Target, the C-terminal domain-containing protein of an IS66 transposase from Eubacteriales: MIDTINGAKTSAIIYSIVETAKANHLKPFAYVQYLLEEIPKHMEDKDRSFLEDLLPWSEKLPAEIRKG
Starting antibody Fv, heavy chain then light chain: VH: QVQLQQSGPGLVKPSQTLSLTCTVAGGSISNYDIFWSWIRQPAGKGLEWIGRISSTGTTKYNPSLKSRVTISVDTSKNQFSLRLSSVTAEDTAVYYCARGDLLILFLSLYMDVWGKGTTVTVSS VL: AIRMTQSPSSLSASVGDRVTITCQASQDIAFALNWYQQKPGKAPKLLIYVADELQTGVPSRFSGSGFGTDFTFTISSLQPEDIATYYCQQDITKEGTFGQGTKLEIK

Predicted structure:
Amino acid sequence: MIDTINGAKTSAIIYSIVETAKANHLKPFAYVQYLLEEIPKHMEDKDRSFLEDLLPWSEKLPAEIRKG
Amino acid sequence: QVQLQQSGPGLVKPSQTLSLTCTVAGGSISNYDIFWSWIRQPAGKGLEWIGRISSTGTTKYNPSLKSRVTISVDTSKNQFSLRLSSVTAEDTAVYYCARGDLLILFLSLYMDVWGKGTTVTVSS
Amino acid sequence: AIRMTQSPSSLSASVGDRVTITCQASQDIAFALNWYQQKPGKAPKLLIYVADELQTGVPSRFSGSGFGTDFTFTISSLQPEDIATYYCQQDITKEGTFGQGTKLEIK
Repeated sequence: MIDTINGAKTSAIIYSIVETAKANHLKPFAYVQYLLEEIPKHMEDKDRSFLEDLLPWSEKLPAEIRKG
Repeated sequence: QVQLQQSGPGLVKPSQTLSLTCTVAGGSISNYDIFWSWIRQPAGKGLEWIGRISSTGTTKYNPSLKSRVTISVDTSKNQFSLRLSSVTAEDTAVYYCARGDLLILFLSLYMDVWGKGTTVTVSS
Repeated sequence: AIRMTQSPSSLSASVGDRVTITCQASQDIAFALNWYQQKPGKAPKLLIYVADELQTGVPSRFSGSGFGTDFTFTISSLQPEDIATYYCQQDITKEGTFGQGTKLEIK
């Protein structure tokens, strides 16, 4: 997924994820860290339902990621 | 080729509930990368996003409409629906359903397939 | 809530002209911006997503650029069939906020 994008686009994607977290009232670095921890666990899954669980509005996100 | 077929009444009386249905043709509504949206447009005005639903039933609504909006999905009929309660003349608009495709790499959601629209008039 | 401001609200141009429409977000949205075309009497159609990616089947005369708060949509050589209203839309909050629209007419 990320490995198909050159380094300049990779850093822009991370910037975009940080701004997405801010706009959705998440702690940005906690959210980025959570994605980095969770996505590799599912890289070989045929069922992509985990993607919905990672979205900024998912109630399955750990509560500590949300800004109060 | 996915196509969206809209149905529902074009005339609704004030204080009643507006109910519209969108049928997915040429594809399955049960796709985890896909979100199903409703958008409206009053005559001569811009587009207003109403809300969306995932294939598993997770919703998100426009905060200004949230108290009156229910979006639902019926996977057995390959349909999703909009209910807007307590309508007034301000709810008169063309209502569109749309498919939202998720580009996970960018966390981006854009509406790449649209229904033709249903004109809804709220009038006594 | 993020406000999206399009400029101009309307414009007239001749066939063959370069047309530029801008969209400004009230806060940084990175490249979470999409452009839609709505021809008179028709549903909107997606042209550009993630600021600068052309949707399949969209003519190459259409392009987008920008990052952060300031975005540009360009038609390199206006055609008669490009009569439409153009909308930008932020999707960083996933609430689908649209700009006010830009009505494009042919002289």

Residues were numbered sequentially along each chain, so these are not standard antibody numbers. The structures and the outcomes below were all computed; no effect described here has been checked at the bench.

The predicted site on the target combined helical surface with a loop. Target I13, I17 and T20 offered a largely greasy patch, with Y15 and E19 nearby. Target L51 and L55 added more grease, W57 a broad aromatic face, and D47, R48, E52 and D53 a cluster of charges. In the starting model, heavy CDR-H3 lay over the greasy patch, heavy CDR-H1 and CDR-H2 met the charged stretch and W57, and light CDR-L1 and CDR-L3 covered the helix from A12 to N24. Each candidate below was compared with the parent, the best design up to that point.

The first candidate combined heavy L107->M, light A30->G and light F31->V. From what the model said, the trio likely diminished binding, so the parent stayed. Heavy L107 had packed against target I17 and T20, light A30 against Y15, S16 and E19, and light F31 against A12. The model could not place the new side chains reliably, so their contacts are unknown. Lost nonpolar surface at light 30 and 31 may have contributed.

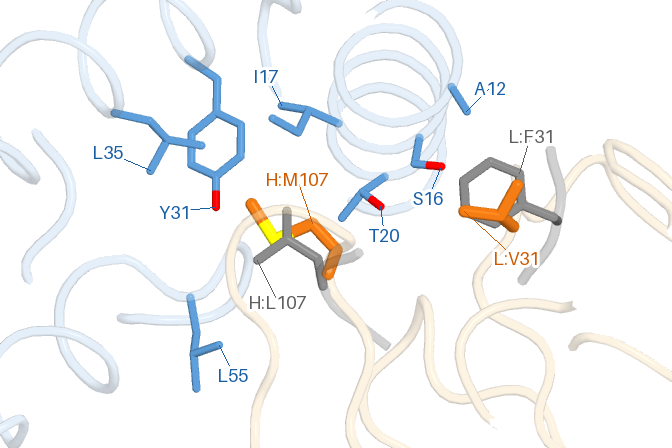
Heavy L107->M and light F31->V near target A12, I17 and T20, with the old side chains gray, the new ones orange and the target's residues blue. These views use one predicted model apiece and draw its polar contacts as dashes; the text goes by what most predictions agree on, which may be fewer bonds.

Next came heavy Y32->R, heavy L102->M and light I92->L. Carrying these swaps, the complex appeared less stable than the parent, which was kept. Heavy Y32 had covered target D47, R48 and S49, heavy L102 had rested on L55, and light I92 had packed on E19, T20 and A23 while its backbone hydrogen-bonded to N24. One plausible cost was an arginine placed close to target R48, a like charge.

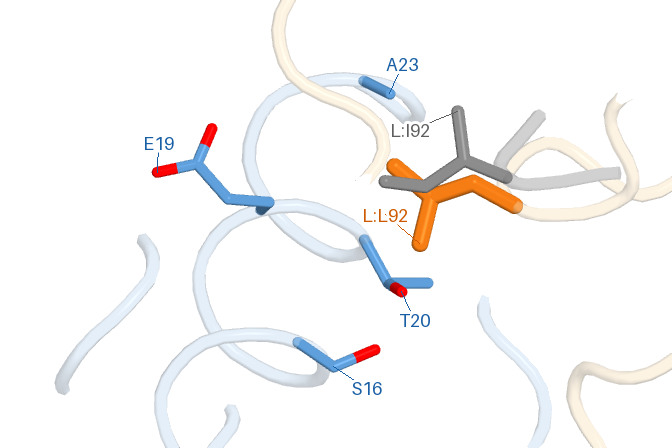
Light I92->L beside target E19, T20 and A23, with the variant laid onto the earlier design's pose.

Another candidate carried heavy Y32->D, heavy F35->Q and heavy I104->V. With these made, binding was predicted to be much poorer, and the parent was retained. It gave up an aromatic ring over target D47, R48 and S49, another against L55, and some of the bulk that had met L51. Putting polar glutamine where phenylalanine had met a leucine probably hurt, though the three effects cannot be separated.

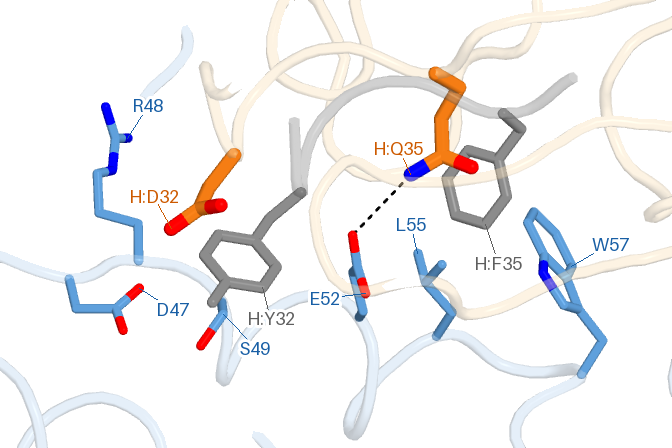
Heavy Y32->D and heavy F35->Q near target D47, R48 and L55.

Heavy Y32->R was then paired with light A30->G. From what the model said, this pair likely diminished binding too; the parent held. Tyrosine's packing on target D47, R48 and S49 was put at risk, as was the alanine methyl's contact with Y15, S16 and E19. Repulsion between the new arginine and R48 again fits, but the glycine may share the blame.

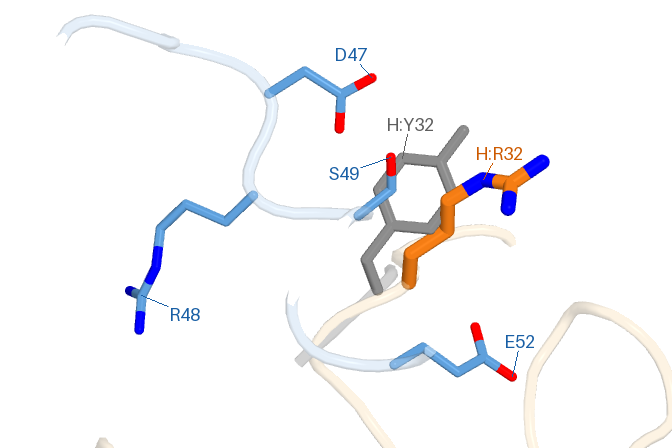
Heavy Y32->R facing target D47, R48 and S49.

Heavy D33->E was tried together with light A30->G. Carrying both, the complex appeared far less stable than the parent, so neither was adopted. Heavy D33 had formed a salt bridge with target R48. Glutamate keeps the negative charge but is longer, and that extra length may not have suited the space; the model gave no dependable position to confirm it.

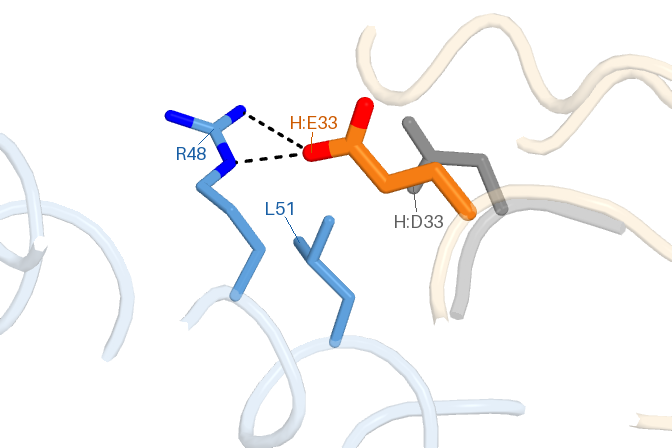
Heavy D33->E near target R48 and L51.

Three swaps in CDR-H3 followed: heavy I104->L, heavy F106->L and heavy L107->A. With all three in place, binding was likely to be much poorer, and the parent remained. These residues had packed on target L51, on I13, and on I17 and T20, respectively. The loss of greasy surface, most obvious in leucine to alanine, is a reasonable explanation for the group, not for any one member.

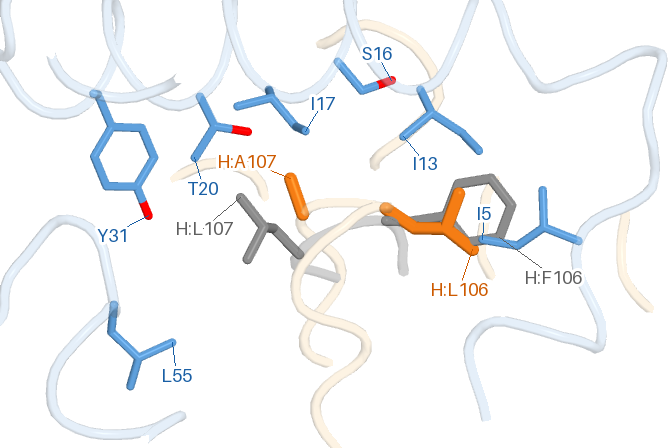
Heavy F106->L and heavy L107->A around target I13, I17 and T20.

The next candidate held heavy Y32->S and heavy I104->R. From what the model said, they likely diminished binding, and the parent was unchanged. Serine is too small to replace tyrosine's cover over target D47, R48 and S49, while arginine brought charge to a spot where isoleucine had packed on L51. Burying that charge against leucine was probably unfavorable.

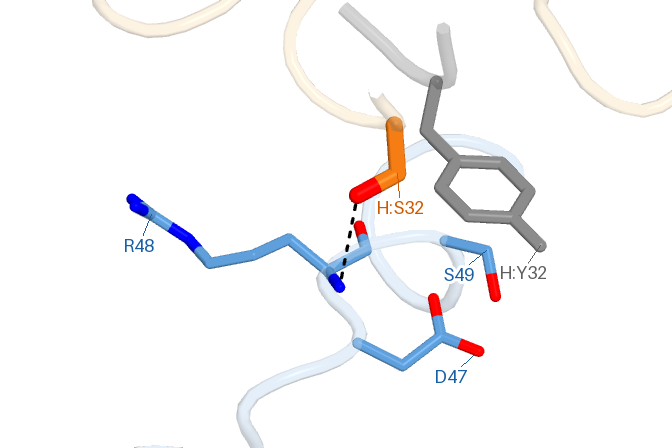
Heavy Y32->S beside target D47, R48 and S49.

On the light chain, Q27->W was joined with A30->M. Carrying them, the complex appeared far less stable than the parent, which was kept. Light Q27 had only grazed target A23, whereas light A30 sat snugly against Y15, S16 and E19. Both new side chains are much larger, so crowding is a fair guess.

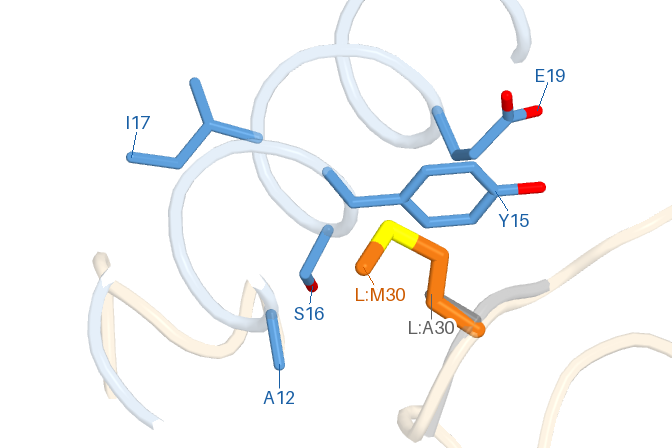
Light A30->M near target Y15, S16 and E19, with the variant laid onto the earlier design's pose.

Heavy T56->V and heavy L105->I were tested together. With both made, binding was likely to be poorer, so the parent stayed in place. Heavy T56 had hydrogen-bonded to target E52, and valine's side chain cannot do that. Heavy L105 had packed on I13; isoleucine is equally greasy but shaped differently, and its share of the result is unclear.

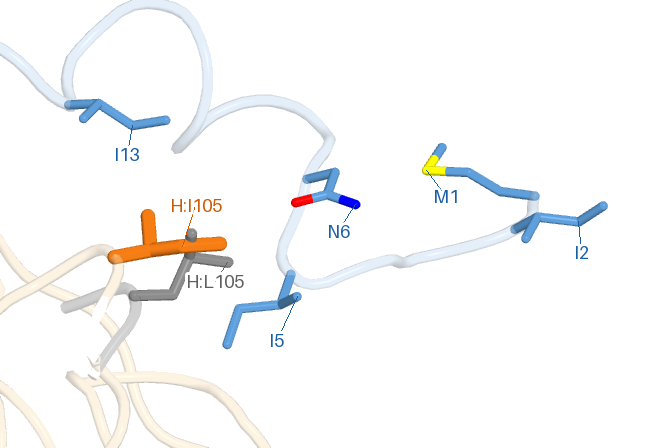
Heavy L105->I near target I13 and its neighbors I2, I5 and N6.

Heavy S54->L came with light F31->V. From what the model said, this pair likely diminished binding, and it was not carried forward. Heavy S54 had been another hydrogen-bonding partner of target E52, and light F31 had packed on A12. Leucine offers no polar group to the charged glutamate, a likely cost, although the smaller valine could also have mattered.

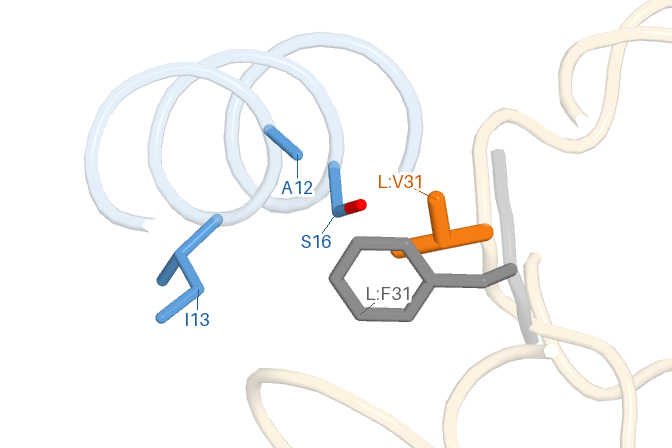
Light F31->V near target A12, I13 and S16.

A further candidate brought heavy T58->R, heavy F106->Y and light A32->L. Carrying these, the complex appeared more stable than the parent, and it became the new parent. Heavy T58 had hydrogen-bonded to target E52; R58 formed salt bridges with both E52 and D53, despite lying near the like-charged K60. Heavy Y106 still packed on I13, and light L32 lightly touched S16 and T20. The added charge pairing probably helped, but the swaps were not separated.

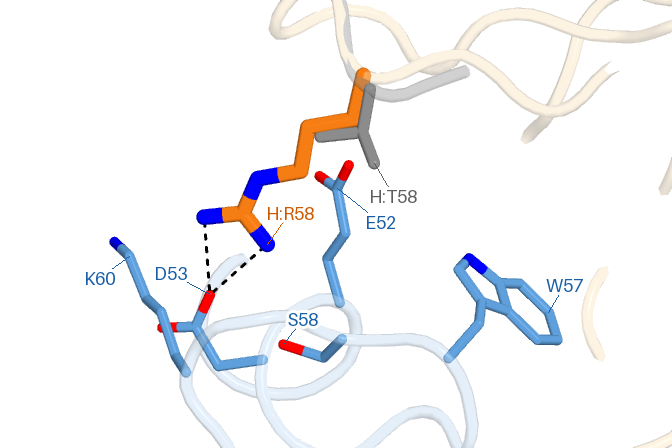
Heavy T58->R among target E52, D53 and K60.

From that parent, heavy R58->Y was combined with light A30->L and light F31->G. With these made, binding was predicted to be much poorer, and the parent stood. Tyrosine could not keep the salt bridges to target E52 and D53. Light A30 had packed on Y15 and S16, and light F31 on A12, I13 and S16. Losing the arginine's charge is a likely contributor, alongside the two light-chain changes.

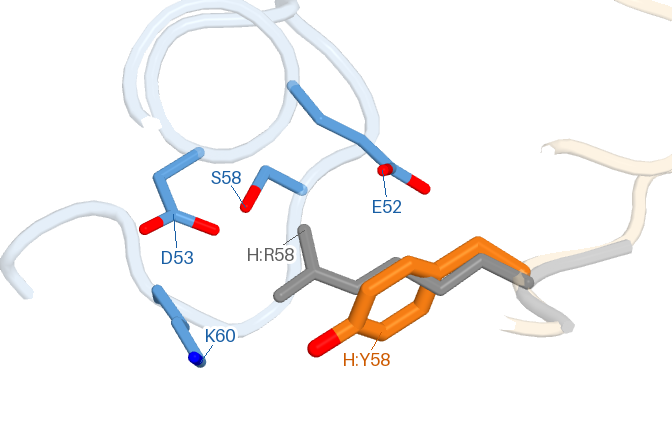
Heavy R58->Y near target E52, D53 and K60, with the variant laid onto the earlier design's pose.

Heavy L105->R and heavy L107->Y came next. From what the model said, they likely diminished binding, leaving the parent as it was. R105 still only brushed target I13. Y107 exchanged packing on I17 and Y31 for packing on T20, L55 and P56 plus a hydrogen bond to Y31. Elsewhere, heavy L102 lost L55 and light I92 lost its backbone hydrogen bond to N24, so the new contacts may not have repaid those losses.

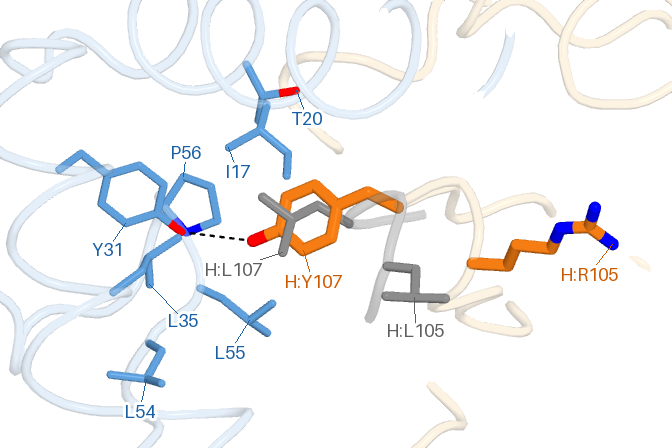
Heavy L107->Y and heavy L105->R around target I17, T20, Y31 and L55.

Heavy K60->N was then paired with light F31->V. Carrying both, the complex appeared far more stable than the parent, and this candidate took its place. Heavy K60 had packed on target W57; N60 hydrogen-bonded to it instead. Light V31 kept only a light touch on S16, giving up A12 and I13. Heavy L109 gained packing on W57 and the backbone of light G68 a hydrogen bond to Y15, while heavy R52 and L102 lost contacts. The polar link to W57 may have helped, but the contacts do not fully explain so large a gain.

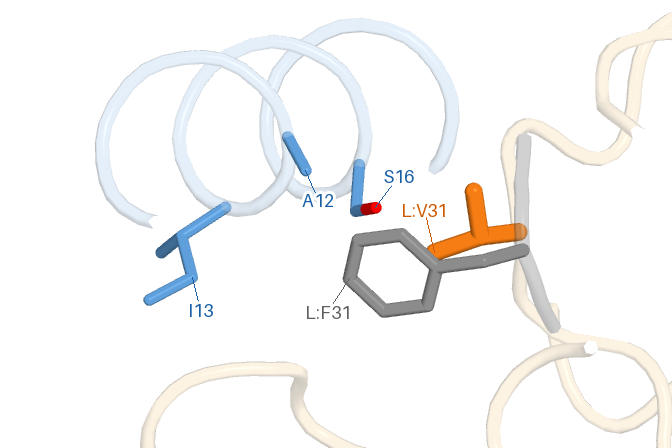
Light F31->V near target A12, I13 and S16.

Three light-chain swaps were tried on this new parent: A30->R, V31->L and I92->Y. With them made, binding was likely to be much poorer, so the parent was kept. Light A30 had nestled against target Y15, S16 and E19, and light I92 against E19, T20 and A23. Arginine and tyrosine are far bulkier than what they replaced, and crowding probably counted against the set.

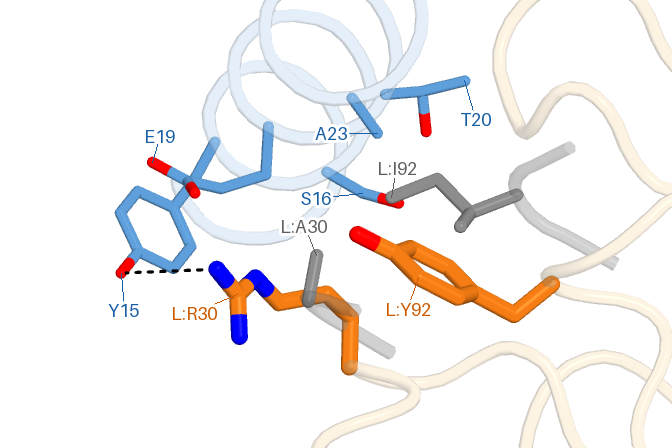
Light A30->R and light I92->Y near target Y15, E19, T20 and A23.

Heavy D101->Y and heavy Y110->F were joined by light A30->G. From what the model said, the trio likely enhanced binding, and it was carried forward. Neither heavy position steadily touched the target before or after, and light G30 merely grazed Y15, S16 and E19. Gains appeared elsewhere: heavy Y32 hydrogen-bonded to D47, heavy L102 packed on L55, and the backbone of light V31 hydrogen-bonded to S16. Heavy L109 and light G68 lost their contacts. The direct contacts do not show which swap was responsible.

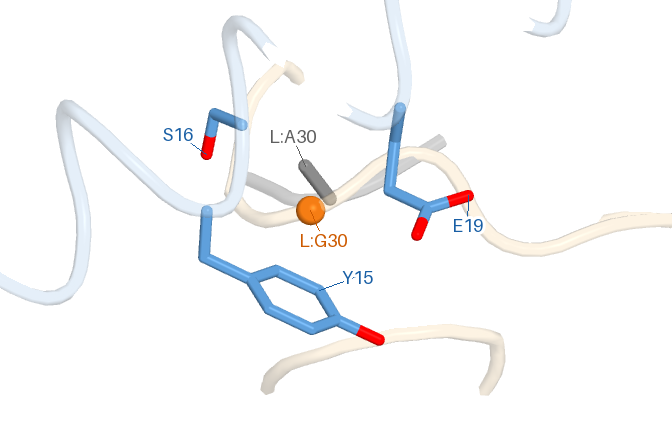
Light A30->G near target Y15, S16 and E19.

Another candidate carried heavy Y106->K, light D91->V and light K94->F. Carrying these, the complex appeared about as stable as the parent, which was retained. K106 still packed on target I13 and F94 on W57, while light D91 gave up a faint touch on W57. Heavy D33 regained a salt bridge with R48, but heavy N60 lost its hydrogen bond to W57 and heavy L105 its packing on I13. Such gains and losses may have roughly cancelled.

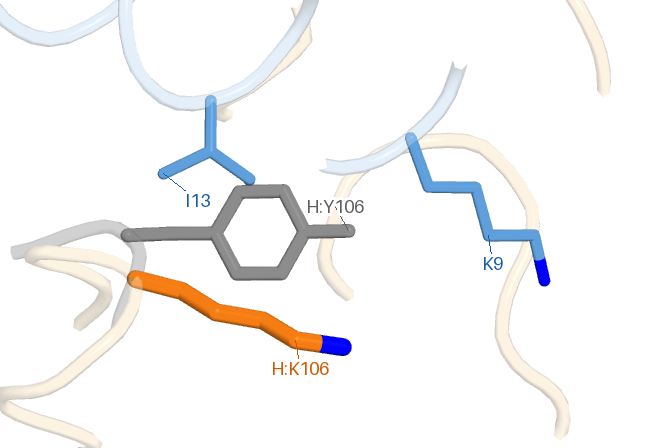
Heavy Y106->K near target K9 and I13.

The best design overall was therefore the parent carrying heavy T58->R, F106->Y, K60->N, D101->Y and Y110->F, with light A32->L, F31->V and A30->G. It was predicted to bind far better than the start.

Final antibody Fv, heavy chain then light chain: VH: QVQLQQSGPGLVKPSQTLSLTCTVAGGSISNYDIFWSWIRQPAGKGLEWIGRISSTGRTNYNPSLKSRVTISVDTSKNQFSLRLSSVTAEDTAVYYCARGYLLILYLSLFMDVWGKGTTVTVSS VL: AIRMTQSPSSLSASVGDRVTITCQASQDIGVLLNWYQQKPGKAPKLLIYVADELQTGVPSRFSGSGFGTDFTFTISSLQPEDIATYYCQQDITKEGTFGQGTKLEIK

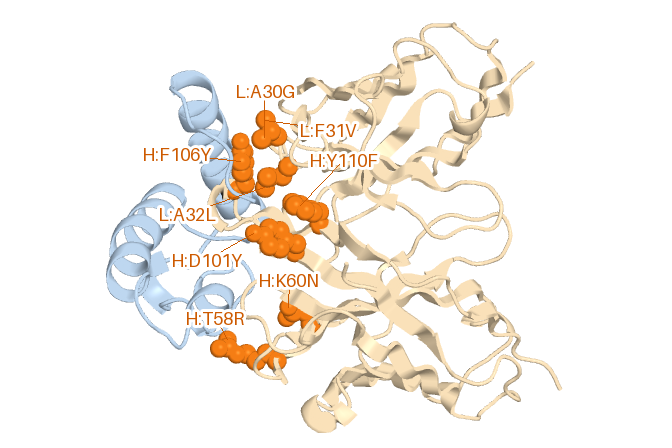
The whole final complex, with the target pale blue, the binder pale orange, and the side chains that differ from the start shown as orange spheres.

Taken together, the predictions favor a binder that matches the target's greasy and charged areas separately. In heavy CDR-H3, positions 102, 104, 105 and 107 call for nonpolar side chains against target L55, L51, I13, and I17 with Y31. Even conservative swaps there appeared only in losing candidates, though always in company. Heavy 106 was more tolerant: tyrosine and lysine both kept contact with I13.

Heavy 32 favors tyrosine over D47, R48 and S49; arginine, aspartate and serine all came in poorer candidates. At heavy 54 and 56, small hydroxyl side chains suit E52, and greasy replacements are best avoided. Arginine at heavy 58 looks valuable beside E52 and D53, and asparagine at heavy 60 suits W57, both with the caution that they arrived alongside other swaps.

On the light chain, position 30 should stay small, since methionine, leucine and arginine all accompanied large losses; glycine appeared in both losing and winning candidates, so its own effect is unresolved. Valine at light 31 was equally mixed. Isoleucine at light 92 is the safest choice against E19, T20 and A23.